The target is a HEAT repeat domain-containing protein from Anaerolineaceae: MNIMLKKLAGGDLRSIGNSDEIVKIILKNTGDFKHLFEGLYSADPVIRMRSADAIEKITQTRPDLLYHYKNEILDLATKTEQKEMRWHFAQIMPRLDLAEHERKHAFHIIEGYLNSQSAIVQACSLECLYDLGEKDAVLREKAIDYLQQGLESNYKAVQARSRKILSKNDVK

Our starting design is a 65-residue minibinder: LPPPDSAQRKELRLRVSLMADAAEVMGEFKLEDHEEQIRPLLRFFTREEIEAAVQRELARRRAAR

Here is the predicted structure of the unmutated complex.
């Protein structure tokens, strides 16, 4: 097991949040990002979740590190049924440098997340759809329609997040 | 309660953000209005910790104006 996966499992550290230490390590040496990415394929759902958390934190400032992983992220996002993975992919997806057809594919994947029984997945997904539609008028219109439907959600959290996102929209 | 890991602390932050969004729209925060956000957190956090986190976030937003 590589040292990155061992830290994600929590087997060798003195009671520290392993993802935060891993973030610091990778920001100092970005060549190790590939070892963190391997954690998304772990059979252990805790390692998958901790890997996604670290990746999301790193890519807030270094989204370029996702450049070689577009197809892997799209494939994992399609296949996962784990709600924690879904909300992390919704946060990461807009950071990908996607061609037009890839953006439409990503949009379709995240549309499927709107059927989740989890308000946090739905809220993160609506924000993702809005972000994916920023530079594509067709996708933007679809995202706005989903946000307008979100105003009528049974989840107050989804209603409130939909209102917040729509208030940022200058189109109409 | 088992100690939360970094990913569980992130889940807390995300759910607190959602509850704070709703509280700003409603003009008040009451724990009973947010059971669907709170229930998943109770594996790792007490209701008191969750409420304190929401109140800190609301205070932070008021200060940021």

The site is mostly helical. The binder's first helix runs from target R50 and D53, across W87 and I120, to a basic patch of target R161, R163 and K164, while its second helix meets target Y155. All the structures and binding effects we discuss are computed predictions, not measurements. Each mutant is built on, and compared with, the best design so far, our baseline.

We begin with D5E. Binder D5, in the opening loop, forms a salt bridge with target R50. The predicted effect on binding is strongly detrimental, and the mutant cannot be placed reliably. Glutamate keeps the charge, so its extra length may be the problem.

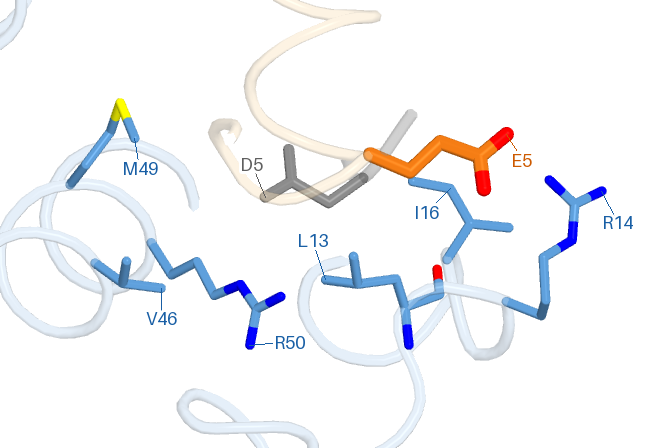
D5E near target M49 and R50, with the old side chain gray, the new one orange and target residues blue. The close-ups each come from a single predicted structure, whose polar contacts are dashed; some don't hold up in repeat predictions, and the text doesn't count them.

Next is L14Q+D21V, in the first helix. Binder L14 rests against target W87 and I120, and binder D21 pairs with target R161 and K164. In the model, this appears to impair binding severely, leaving no dependable pose. Losing either the hydrophobic contact or the salt bridges could be responsible.

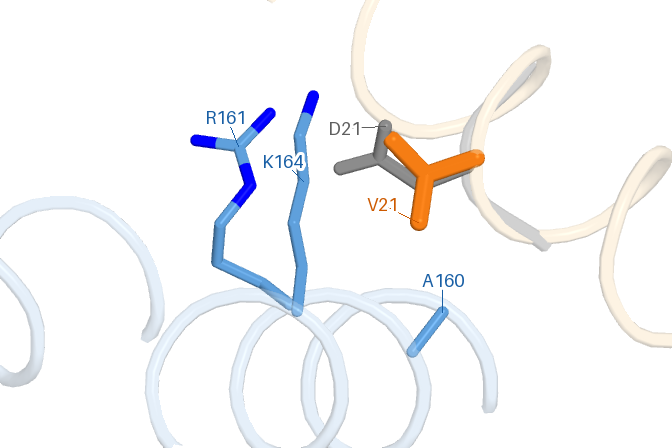
D21V, overlaid on the baseline's pose, near target R161 and K164.

Now take L18A. On the same helix, binder L18 nestles among target I120, A123, A157 and R161. The result is a far looser predicted binder, with uncertain placement. Alanine probably leaves that largely nonpolar hollow unfilled.

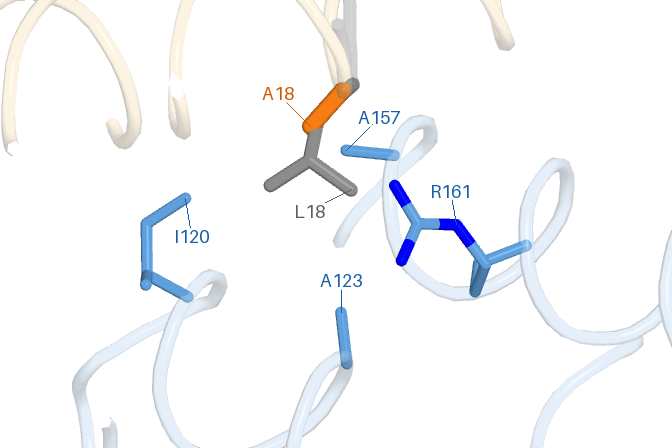
L18A with target I120, A123, A157 and R161.

E11K reverses a charge in the first helix, where binder E11 lies against target W87 and near the similarly charged E84. Our computed verdict is probably a much worse binder, and no clear pose emerges. We might have expected lysine to suit target E84, so simple charge matching does not explain this.

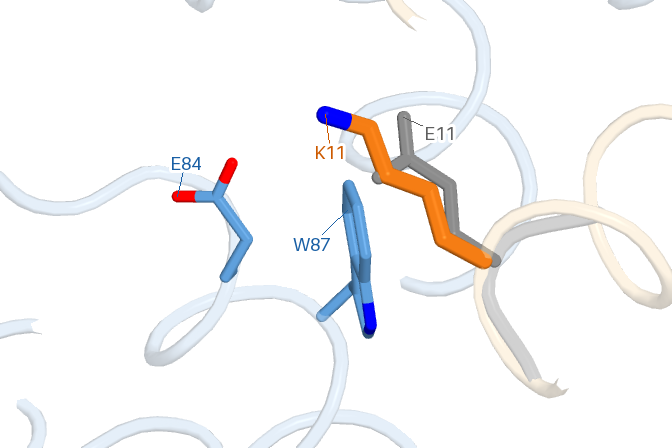
E11K beside target E84 and W87.

H34F changes a binder loop residue that has no consistent contact with the target. It leaves the predicted hold much tighter, and becomes the baseline. The phenylalanine only grazes target K156, but other contacts shift: binder M26 reaches target K156, binder K10 pairs with target D53, and binder S6 gives up its hydrogen bonds to target D53 and K57. The benefit may be indirect, perhaps from steadying the loop.

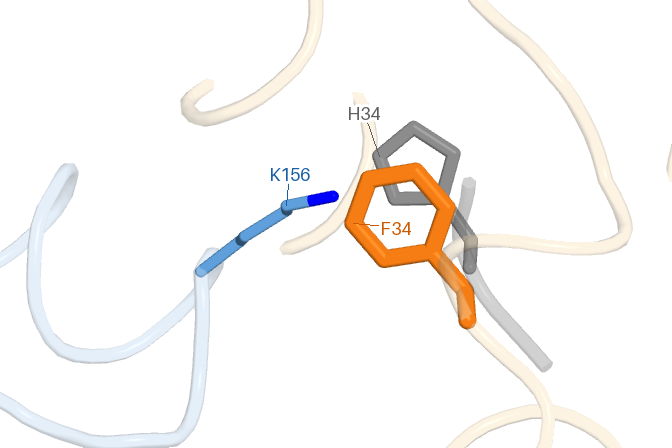
H34F beside target K156.

With F34 in place, we try E36P. In the second helix, binder E36 touches target S118 and Y155 and hydrogen-bonds to the backbone of A119. The modelled effect on binding is very unfavorable. Proline keeps only the target Y155 contact, which suggests that glutamate's reach and hydrogen bond matter.

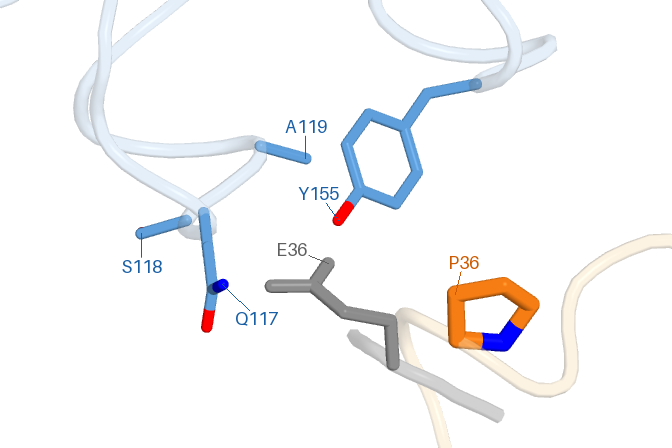
E36P with target S118, A119 and Y155.

Then comes S6E, early in the first helix. Binder S6 now hydrogen-bonds to target N18 and the backbone of S19. Predicted binding appears to suffer badly, and the placement is unreliable. A long, charged side chain may not fit where a small hydroxyl does.

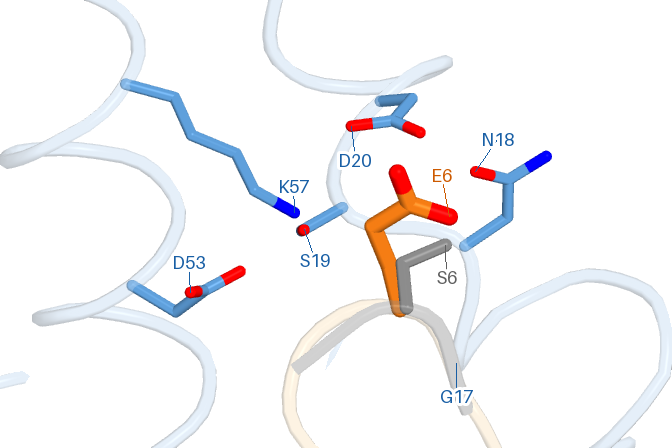
S6E, overlaid on the baseline's pose, near target N18, S19 and D20.

Consider A22F, further along that helix, where binder A22 sits against target K156. This mutant is predicted to bind much more loosely. The ring touches target K156 and A160, but binder M26 loses its contact with target K156. The added bulk plausibly disturbs a close fit.

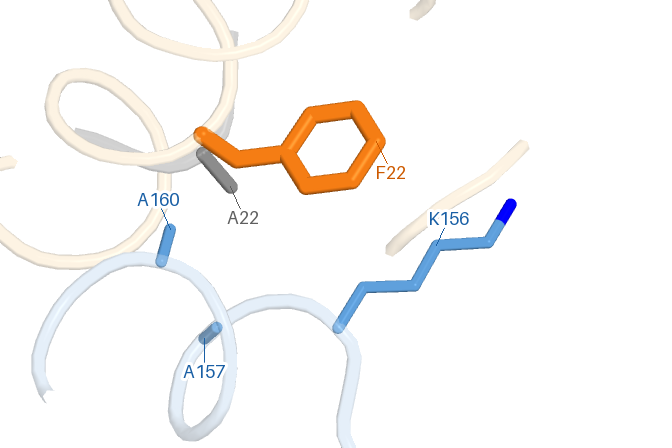
A22F with target K156, A157 and A160.

A22P+D33S changes that alanine along with binder D33, a loop residue salt-bridged to target K156. The prediction is probably a far worse binder, without a trustworthy pose. Proline could distort the helix and serine cannot form the salt bridge, but we cannot separate the two.

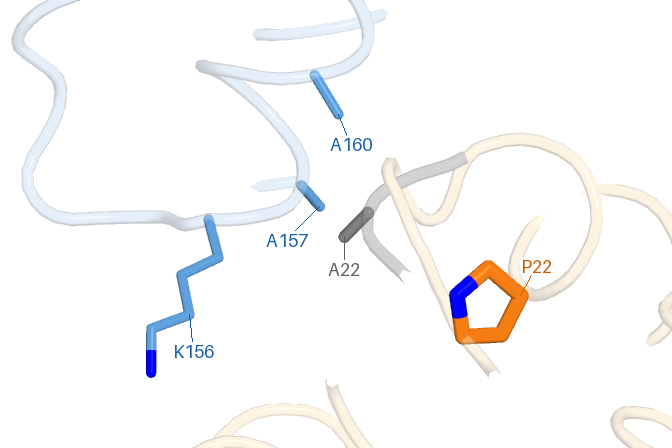
A22P, overlaid on the baseline's pose, near target K156 and A160.

We turn to V25Q. Binder V25, late in the first helix, touches target A160. The substitution leaves the modelled grip tighter, and we carry it forward. Glutamine keeps that contact and hydrogen-bonds to both the target A160 backbone and R163, while binder D33 and F34 settle against target K156. A longer, polar side chain seems to suit this edge of the basic patch.

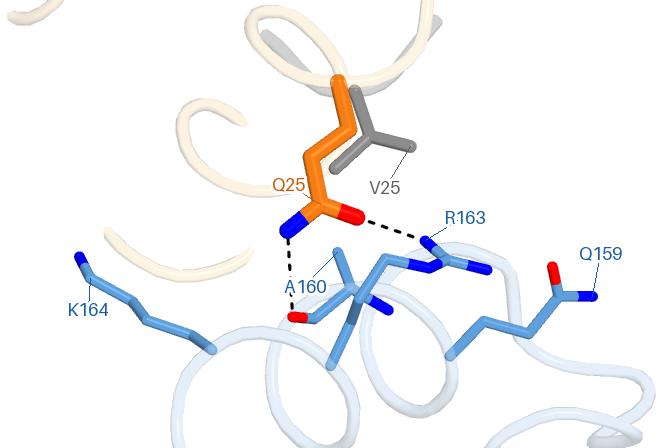
V25Q with target A160, R163 and K164.

A22D+Q25L replaces that hydrogen-bonding glutamine and the alanine against target K156. The computed effect on binding is sharply negative, and the pose is unresolved. Leucine cannot make the side-chain hydrogen bonds, and aspartate may crowd position 22; either could contribute.

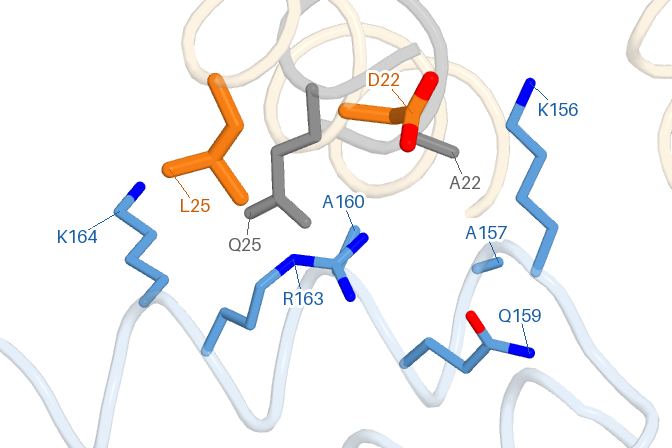
A22D+Q25L with target K156, A160 and R163.

In the second helix we have Q37E, where binder Q37 contacts target A119. This appears to weaken predicted binding greatly. Glutamate touches target A119 and A157. Binder A22, D33 and F34 all lose their packing against target K156, although D33 gains a salt bridge to it. A charge beside these alanines may unsettle the neighborhood.

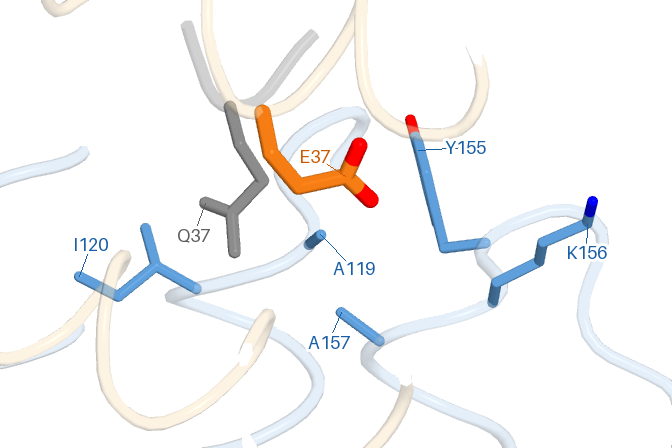
Q37E with target A119, K156 and A157.

Next we evaluate K10Q+P40E. Binder K10, in the first helix, touches target K57 and forms salt bridges with D53 and E56; binder P40, in the second, has no regular partner. The result is a tighter predicted binder, and both substitutions join the baseline. Binder Q10 retains only the target K57 contact, while binder E40 forms a salt bridge with target K83, despite lying near E84. The new bridge may help, as may removing a helical proline or a positive charge near target K57, but neither substitution is tested alone.

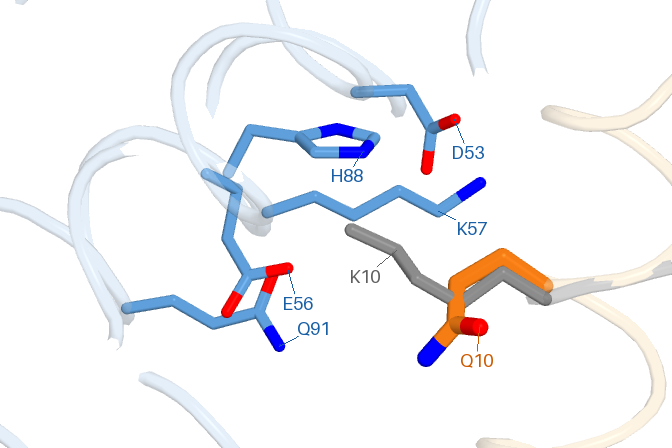
K10Q with target D53, E56 and K57.

R43L alters the second helix, where binder R43 now sits near the positive target K83. The model's call is probably a much poorer binder, with no convincing pose. Removing a repulsion ought to help, so the contacts offer no explanation.

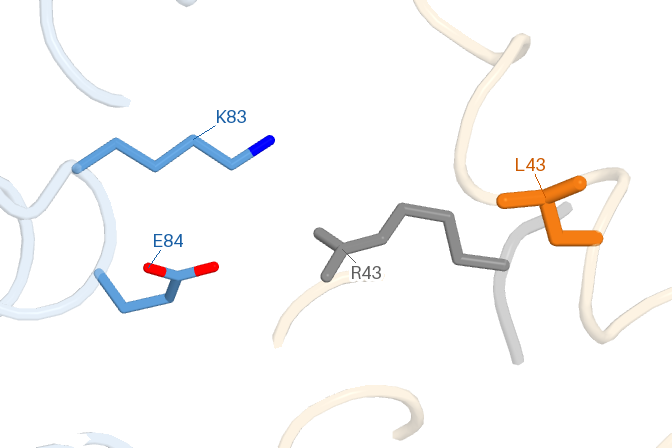
R43L near target K83 and E84.

Back in the first helix, R9K replaces an arginine that leans on target I16. It leaves the predicted hold about as it was, and we keep the existing baseline. Lysine makes no lasting target contact, while binder S6 gains a hydrogen bond to target N18. The arginine's contact seems dispensable.

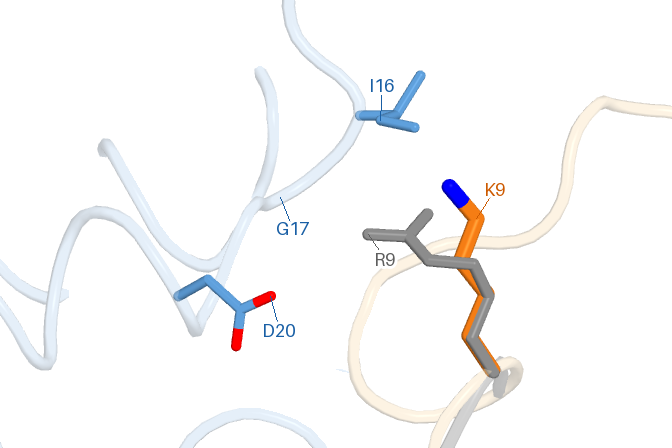
R9K near target I16, G17 and D20.

Now for R13K+E36L. Binder R13, in the first helix, is near the like-charged target K57, and binder E36 still engages target S118, A119 and Y155. The predicted effect on binding is heavily unfavorable. The lysine finds no stable partner, and the leucine keeps only target Y155. Like proline, it loses the backbone hydrogen bond, a plausible cause, though R13K may share the cost.

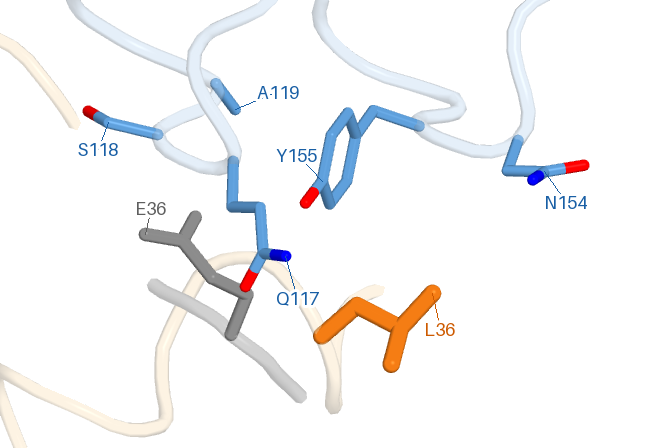
E36L with target S118, A119 and Y155.

D21N changes the binder aspartate that bridges to target R161 and K164. It appears to damage modelled binding severely. The binder adopts a different pose, with the asparagine making no persistent contact. Since the two side chains are similar in size, the negative charge is probably what anchors this spot.

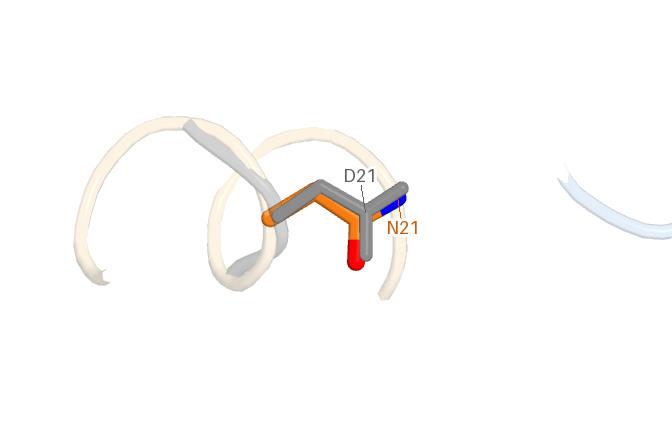
D21N, with the baseline binder overlaid on the mutant's pose.

In R9D+L14M, we replace binder R9, against target I16, and binder L14, against target I120. The mutant is expected to bind far more loosely. The pose shifts: methionine touches target W87 and I120, aspartate has no steady partner, and binder D5 loses its salt bridge to target R50. Because R9K gives up the target I16 contact at no evident cost, the charge reversal or the methionine's shape is the likelier cause.

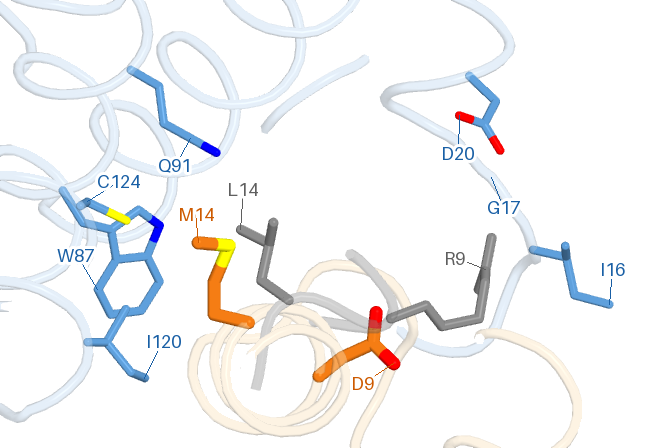
R9D+L14M with target I16, D20, W87 and I120.

The best design overall carries K10Q+V25Q+H34F+P40E, and is predicted to bind far better than the start, with a confidently modelled interface: LPPPDSAQRQELRLRVSLMADAAEQMGEFKLEDFEEQIRELLRFFTREEIEAAVQRELARRRAAR

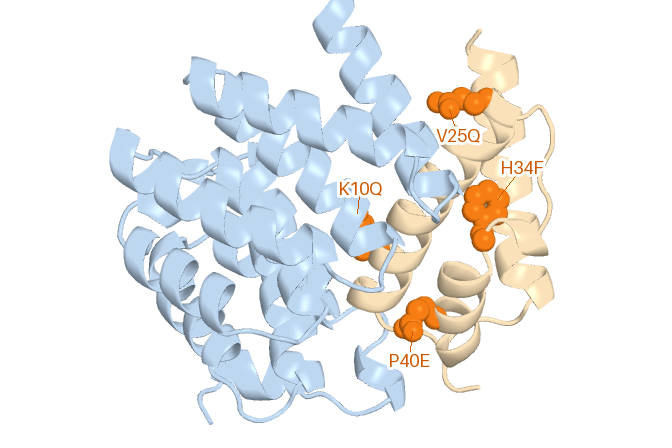
The final complex, with the target pale blue, the binder pale orange and side chains that differ from the start as orange spheres.

So what does this target want? The predictions favor a hydrophobic center, with binder L18 against target I120 and A123, and probably L14 beside it. Around that they favor well-placed acids: binder D5 at target R50, D21 at target R161 and K164, and E36 reaching the target A119 backbone. They prefer small side chains at binder positions 6 and 22, glutamine at 25 for hydrogen bonding, neutral glutamine at 37, and phenylalanine in the loop at 34. Binder Q10 and E40 are favored as a pair, while position 9 accepts arginine or lysine.

The predictions argue against shrinking binder L18, neutralizing D21, lengthening D5, or adding bulk at positions 6 and 22. They also warn against removing every apparent charge clash: binder E11 and R43 each sit near a like charge on the target, yet E11K and R43L are both predicted to bind far worse.